The target was a zinc-ribbon domain-containing protein from Methanomassiliicoccales.

Target sequence: MSNCAKCGKPLLEGMRFCPYCGQPLAAEEMERFEPAKGEVVTAVAAPAHIMGREGAYAMAMTSEKLIFARIREVGVDRAKDELRHAGLFMPGSSSCDNVSRFYEMTPNQVIAETEVNFPVEASDVTSVHLSYDGDGGERYIIKLRTEDMELTFTLPYDKYYRDLLFRMFEGRITW

Starting minibinder sequence: MSSYEEILRDVLRRFGLEGYFPVISEKLPKNAKDDRELIKELEEAEKESDSPYEKGILRNLRWYLESQLD

Here is the predicted structure of the unmutated complex.
Amino acid sequence: MSNCAKCGKPLLEGMRFCPYCGQPLAAEEMERFEPAKGEVVTAVAAPAHIMGREGAYAMAMTSEKLIFARIREVGVDRAKDELRHAGLFMPGSSSCDNVSRFYEMTPNQVIAETEVNFPVEASDVTSVHLSYDGDGGERYIIKLRTEDMELTFTLPYDKYYRDLLFRMFEGRITW
Amino acid sequence: MSSYEEILRDVLRRFGLEGYFPVISEKLPKNAKDDRELIKELEEAEKESDSPYEKGILRNLRWYLESQLD
């Protein structure tokens, strides 16, 4: 078990940065992922389910990019959602921590949190198509394209999430 | 009618950020009587903040509230 040399907290296998204090664990990797001045996570949408990938992700948004970060999926349950919204958040425990932590992390820390996390630079995106799927649980289907790839994922049917995508990809998004 | 405090706490709670209530609340004039007025307070506080992380939280709260309007 390894602990961060700066803050003492335990590190997960494969981390390139301490997710708690930002301490680089491999200095050469740190220099390639240093954040732009002032770039922070402004919004997080979850859960995202990505076609071709296992498990649930959070879609963290900054001024420059989307970051898809692996999370544990909590089953959708109105009672559980209400308890989370009632402030039953406890440090170091529960699925509520999995997405709120991203607001306290640099973009590079989010990208490095697990080896399956990845960014998509907004400037690389040529088009986004948003559609609604009511048959399987009321969700948005998002097809996001760059010159080299297409990423298809879903988000819950939440006007806030739709509005985030329209803000970031104004002029490049249709539905 | 919800008080200013109830509105701000409810929004923060939805994102798991209720622990930031004291820090955020002290940055606001606390005059808002509804969501639209709170949006204006959050926008002004975001512009005046020197902290990128604080700006991000304030912007997120504002964007959420805006999404709940027509």

Every structure and binding outcome described here was computed, and none was measured in a lab.

## Variant 1: Leu69Lys

The Leu69Lys variant's predicted engagement with the target faded sharply. Leu69, at the end of the binder's last helix, had only grazed the target's Lys159, and with lysine there the complex could not be modelled reliably. Two neighboring positive charges may have repelled each other, though so faint a contact hardly explains the size of the drop. The starting design remained the running best.

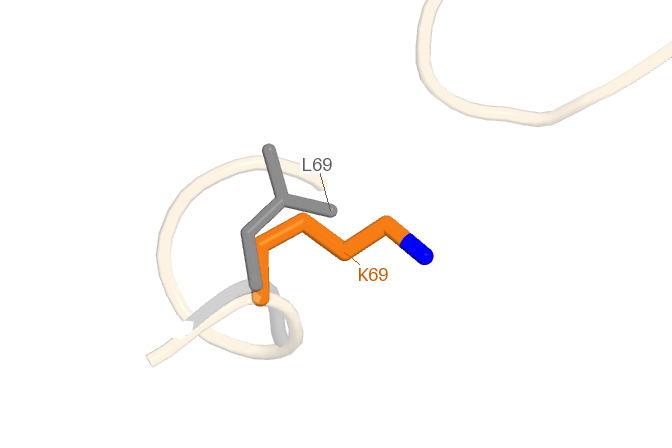
Leu69Lys on the earlier design's pose, with the old side chain gray and the new one orange; target residues, blue in these close-ups, are too distant to appear here. In every panel, a dashed line is a polar contact in that particular model; the discussion ignores those that don't recur across predictions.

## Variant 2: Phe15Glu+Tyr20Phe+Asp70Glu

Once Phe15Glu+Tyr20Phe+Asp70Glu was in the sequence, expected affinity was far lower. The binder's Phe15 had rested against the target's Tyr160, its Tyr20 had hydrogen-bonded to Glu104, and its terminal Asp70 had brushed Lys159. No dependable pose emerged afterward. Trading an aromatic ring for a charge and removing a bonding hydroxyl were both plausible costs, but their effects could not be separated.

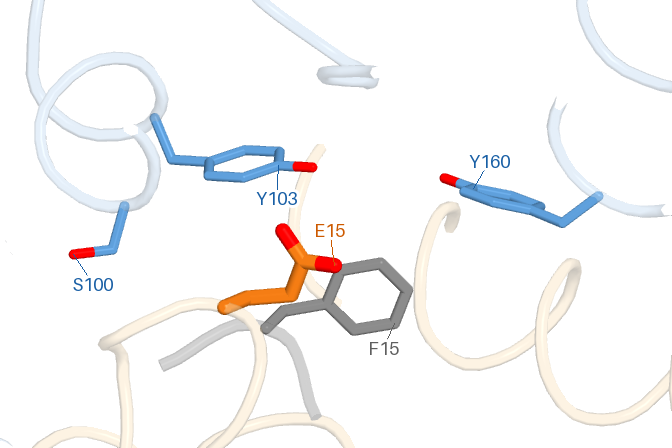
Phe15Glu on the earlier design's pose, with the target's Ser100, Tyr103 and Tyr160.

## Variant 3: Trp63Met

Trp63Met was strongly unfavorable for predicted binding. In the binder's last helix, Trp63 had lain against the target's Leu164 and Arg167, and the methionine version found no convincing placement. Methionine is hydrophobic too, but its thin, flexible chain probably could not replace a broad ring able to cover both a leucine and an arginine.

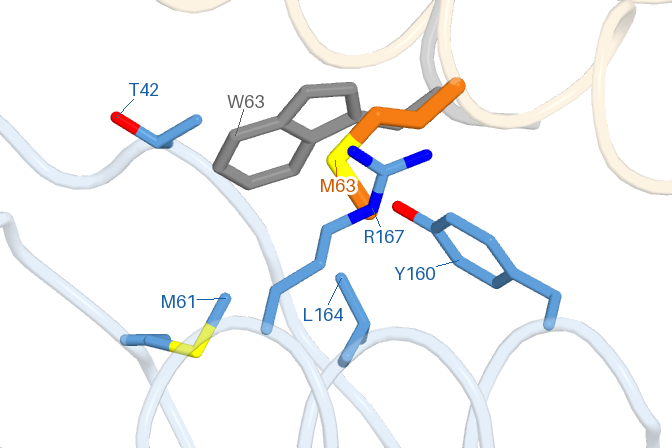
Trp63Met on the earlier design's pose, with the target's Thr42, Met61, Tyr160, Leu164 and Arg167.

## Variant 4: Asn60Thr

In the models, Asn60Thr appeared to boost binding. Asn60, also in the binder's last helix, had hydrogen-bonded to the target's Tyr103 and Tyr160. Threonine stayed against Tyr103 but bonded to the backbone of the target's Thr42 instead. The pose shifted, and the binder's Arg62 no longer sat near the like-charged Arg167 of the target. Either the backbone bond or the eased repulsion could have helped. This variant became the running best.

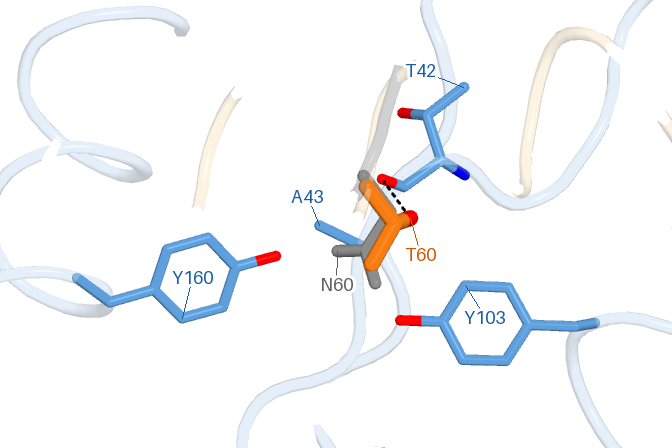
Asn60Thr, with the old binder laid onto the new pose beside the target's Thr42, Ala43, Tyr103 and Tyr160.

## Variant 5: Gly56Asp

With Gly56Asp, computed engagement fell steeply. Gly56 sat in the binder's last helix, lightly touching the target strand formed by Val40, Val41 and Thr42. With aspartate, the binder could not be positioned with any certainty. Glycine has no side chain, so the new one may have lacked room, and two valines offer little to a charged group.

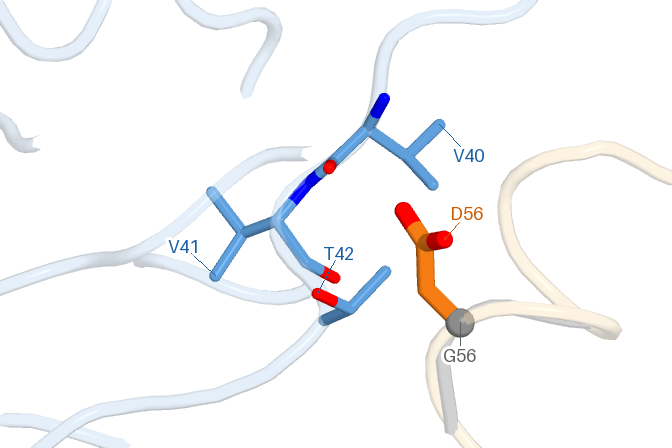
Gly56Asp on the earlier design's pose, with the target's Val40, Val41 and Thr42.

## Variant 6: Leu17Glu

After Leu17Glu, predicted affinity was much lower. Leu17, in the binder's second helix, had nestled against the target's Tyr103, and the glutamate version gave no trustworthy complex. A nonpolar side chain suits an aromatic ring, whereas a carboxylate there would probably have had to shed water with little in return.

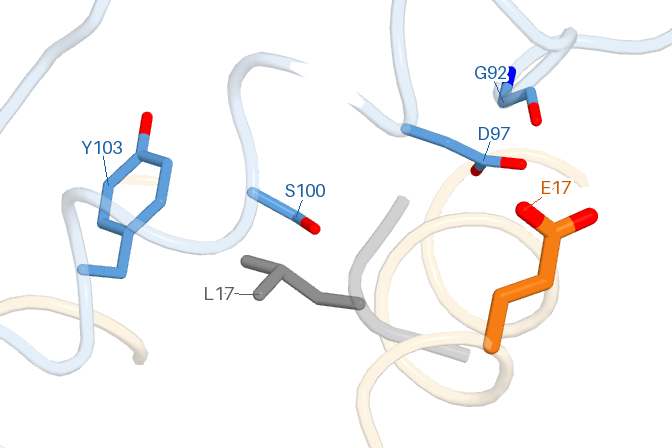
Leu17Glu on the earlier design's pose, with the target's Gly92, Asp97, Ser100 and Tyr103.

## Variant 7: Gly16Asn

The computed effect of Gly16Asn on binding was unfavorable. Gly16, in the loop between the binder's first two helices, had skimmed the target's Asp97 and Ser100, while asparagine skimmed only Ser100. Such light contacts say little about the cause, although the turn may have benefited from glycine's flexibility.

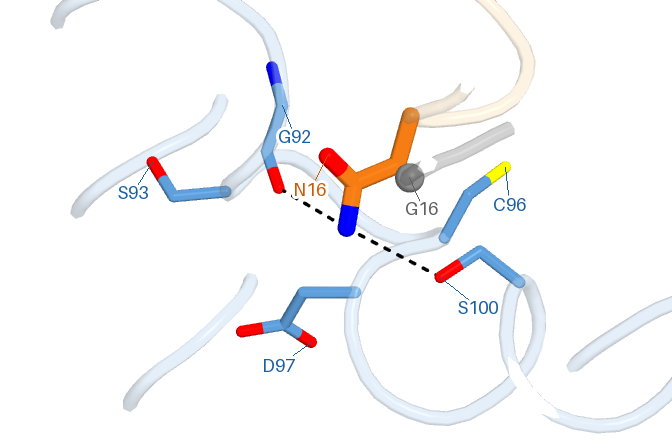
Gly16Asn, with the target's Gly92, Ser93, Cys96, Asp97 and Ser100.

## Variant 8: Glu66Thr

Glu66Thr appeared to compromise binding in the predictions. Glu66, in the binder's last helix, had formed a salt bridge with the target's Arg167. Threonine, shorter and uncharged, made no lasting contact, and the binder's Trp63 also lost touch with the target's Met61. The missing charge pair was the simplest explanation.

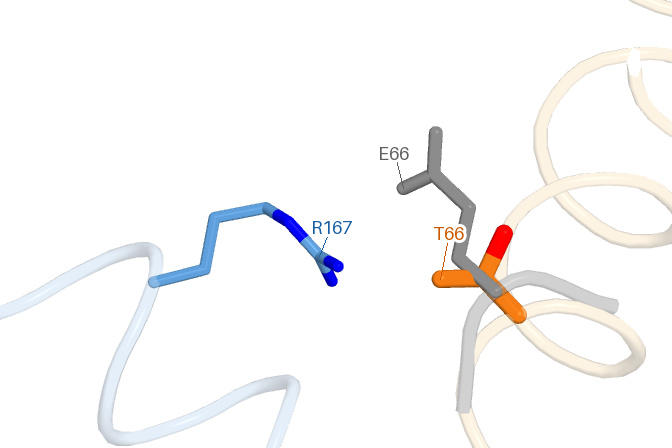
Glu66Thr, with the target's Arg167.

## Variant 9: Gly56Arg

The Gly56Arg variant's modelled hold on the target weakened greatly. Where the binder's glycine had just reached the target's Val40, Val41 and Thr42, arginine left the pose unresolved. Both a negative and a positive side chain had now fared badly here, which suggested that space mattered more than the sign of the charge. The running best still carried only Asn60Thr.

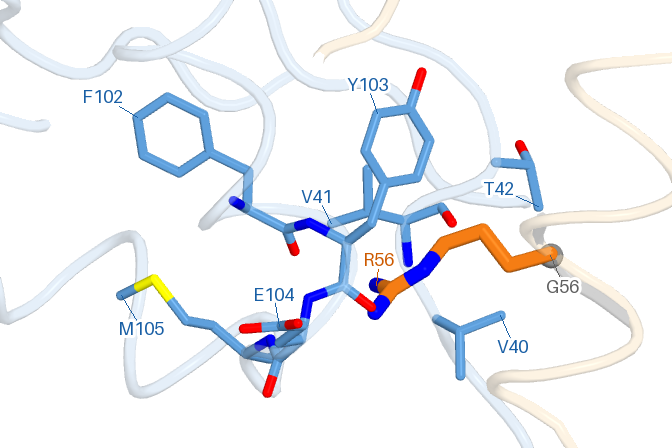
Gly56Arg on the earlier design's pose, with the target's Val40 to Thr42 and Phe102 to Met105.

## Variant 10: Arg14Lys+Glu54Arg+Asp70Glu

With Arg14Lys+Glu54Arg+Asp70Glu in place, expected affinity was about the same. The binder's Arg14, in its first helix, gave up a salt bridge with the target's Asp158, and lysine merely grazed Pro91. Position 54 traded a faint contact with the target's Phe17 for one with Pro19. At the binder's tail, Glu70 lost Asp70's salt bridge to the target's Lys159 but also escaped the like-charged Asp163.

The pose shifted, bringing the binder's Tyr20, Val23 and Tyr53 against the target's Pro19, Tyr20 and Gly22, respectively. These gains may have offset the lost bridges. The mutations were not kept.

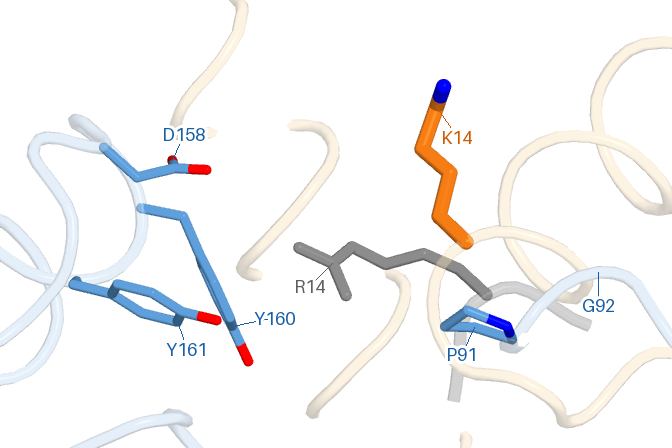
Arg14Lys, with the target's Pro91, Gly92, Asp158, Tyr160 and Tyr161.

## Variant 11: Arg62Ile

Arg62Ile came out as favorable for predicted binding. Neither side chain at this spot in the binder's last helix touched the target consistently, so the contacts did not explain the gain. Removing a positive charge that had once been near the target's Arg167 might have helped, but that is speculation. Arg62Ile joined Asn60Thr in the running best.

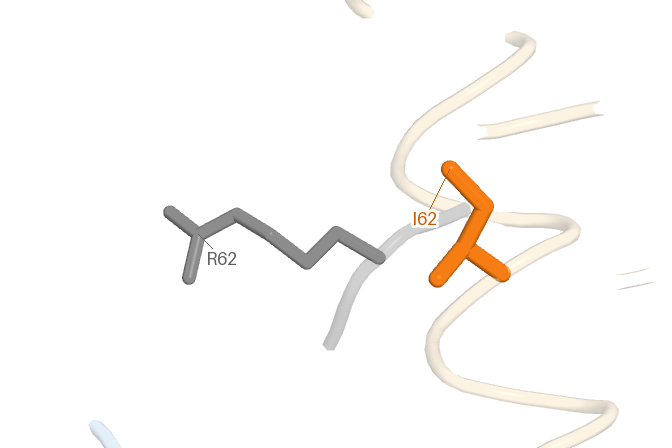
Arg62Ile, with no target residue close enough to be drawn.

## Variant 12: Glu54Gln

By the calculations, Glu54Gln appeared to be neutral. Glu54, early in the binder's last helix, had brushed the target's Pro19 and Tyr20. Glutamine, whose amide can donate a hydrogen bond, made one to the Pro19 backbone, and the binder's Tyr53 gained contact with the target's Phe33. The extra bond may simply have replaced one to water, and the mutation was not carried forward.

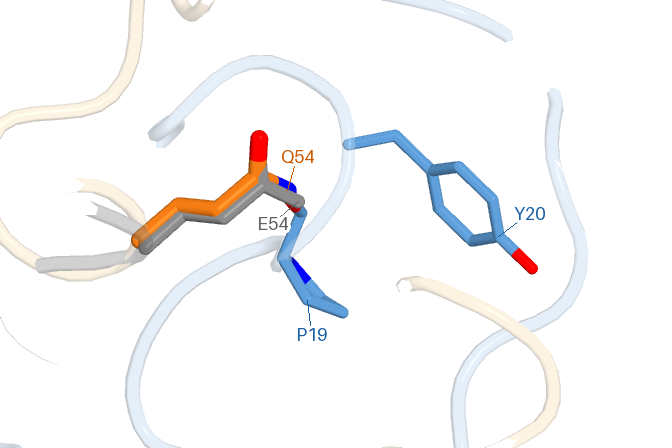
Glu54Gln, with the target's Pro19 and Tyr20.

## Variant 13: Trp63Gln+Tyr64Trp+Ser67Asp

The predicted engagement of the Trp63Gln+Tyr64Trp+Ser67Asp variant dropped dramatically. In the binder's last helix, Trp63 had covered the target's Leu164 and Arg167, Tyr64 and Ser67 had both leaned on Tyr160, and Ser67 had made a backbone hydrogen bond with Lys159. No credible pose remained. Losing Trp63 was a reasonable suspect given the methionine result, but added bulk at 64 or charge at 67 could also have contributed.

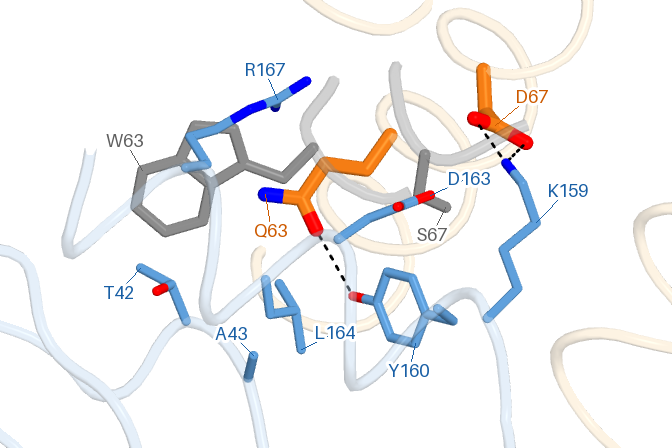
Trp63Gln and Ser67Asp, with the target's Thr42, Ala43, Lys159, Tyr160, Asp163, Leu164 and Arg167.

## Variant 14: Arg59Lys

Once Arg59Lys was introduced, modelled affinity was far lower. Arg59, in the binder's last helix, had lain against the target's Thr42, whereas lysine held no persistent contact. The pose moved, and the binder's Tyr20 came away from the target's Met15. Since the charge was unchanged, arginine's reach and flat guanidinium group were probably what mattered.

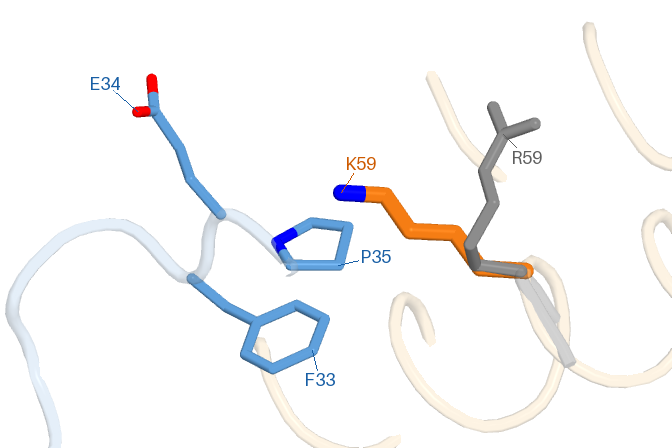
Arg59Lys, with the old binder laid onto the new pose beside the target's Phe33, Glu34 and Pro35.

## Variant 15: Tyr64Phe

The predicted effect of Tyr64Phe on binding was roughly neutral. Phenylalanine sat against the target's Tyr160 as the binder's tyrosine had, suggesting that the hydroxyl was dispensable. Elsewhere, the binder's Trp63 picked up the target's Thr42, while its Tyr53 lost Pro35. The running best kept Tyr64.

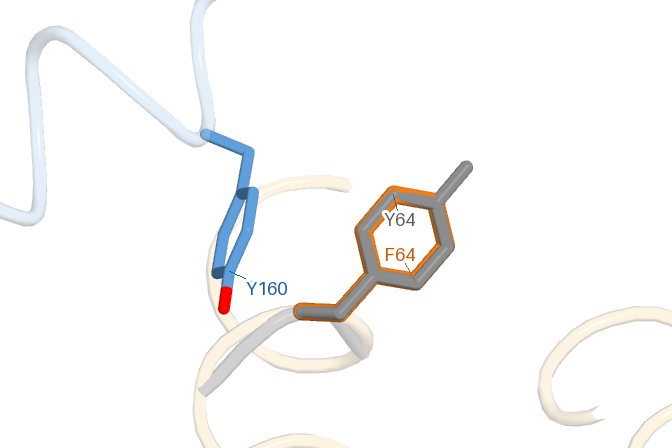
Tyr64Phe, with the target's Tyr160.

## Variant 16: Tyr53Phe

Tyr53Phe appeared to leave computed binding about where it was. Tyr53, near the start of the binder's last helix, had touched the target's Phe17, Pro35, Glu104 and Met105 and hydrogen-bonded to the Phe33 backbone. Phenylalanine lost that bond and Pro35, kept the rest, and added Gly22 and Thr106. The ring seemed able to settle in without its hydroxyl, but Tyr53 stayed in the running best.

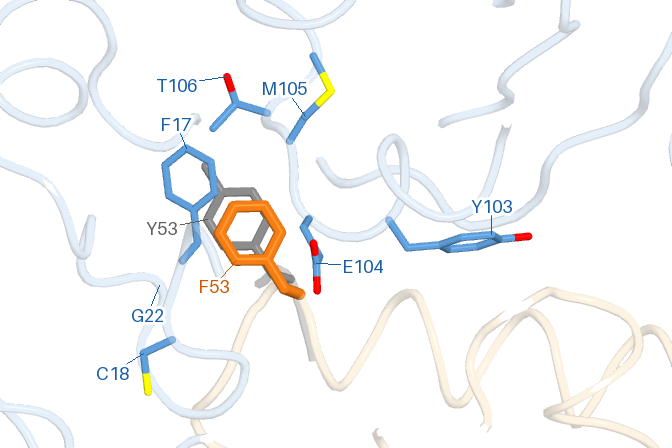
Tyr53Phe, with the target's Phe17, Cys18, Gly22 and Tyr103 to Thr106.

## Variant 17: Pro22Glu+Glu26Ser+Ser51Asn

The Pro22Glu+Glu26Ser+Ser51Asn variant's engagement with the target was predicted to strengthen. In the binder's second helix, position 22 stayed clear of the target and position 26 only grazed the target's Tyr20, both before and after. In the loop before the last helix, Ser51 had rested on the target's Tyr20 and Cys21, whereas Asn51 lay against Pro19 and hydrogen-bonded to the backbones of Cys18 and Pro19.

An amide is well suited to a loop's exposed backbone, but no variant tested Ser51Asn alone, so the credit belonged to the set. All three mutations entered the running best.

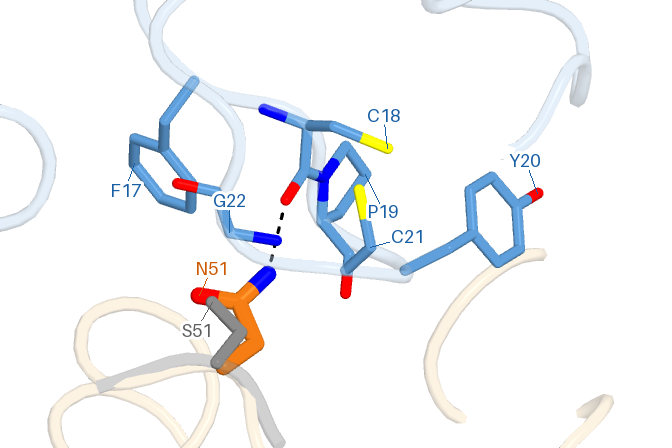
Ser51Asn, with the target's Phe17, Cys18, Pro19, Tyr20, Cys21 and Gly22.

## The final design

The best design overall carried Pro22Glu+Glu26Ser+Ser51Asn+Asn60Thr+Arg62Ile. It was predicted to bind far better than the starting design, with a confidently modelled interface.

Final sequence: MSSYEEILRDVLRRFGLEGYFEVISSKLPKNAKDDRELIKELEEAEKESDNPYEKGILRTLIWYLESQLD

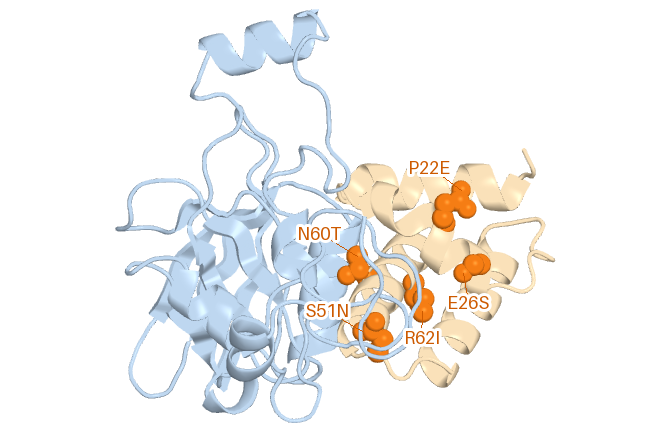
The whole final complex, with the target pale blue, the binder pale orange and the side chains that differ from the start as orange spheres.

## What this target wants

The predictions favored nonpolar cover for the target's helices: tryptophan at binder position 63 over Leu164 and Arg167, and leucine at 17 against Tyr103. Aromatic rings at binder positions 15 and 64 met the target's Tyr160, though 15 was never changed alone. Another ring at 53 sat among the target's Phe17, Glu104 and Met105. Tyrosine and phenylalanine did about equally well at 53 and 64.

Along the target's Val40 to Thr42 strand, the models preferred binder glycine at 56, arginine at 59 and a backbone-bonding threonine at 60. They also favored glutamate at 66 to pair with the target's Arg167, and a flexible glycine at 16. Binder Asn51, reaching the target's Cys18 and Pro19 backbone, was supported only as part of a set, and Ile62 helped without an evident contact.

The predictions argued against adding a charged side chain at binder positions 17 or 56, replacing Leu69 with lysine, or removing the Glu66 salt bridge. They also warned against trusting swaps that merely look conservative, since Trp63Met and Arg59Lys each brought a large loss in predicted binding.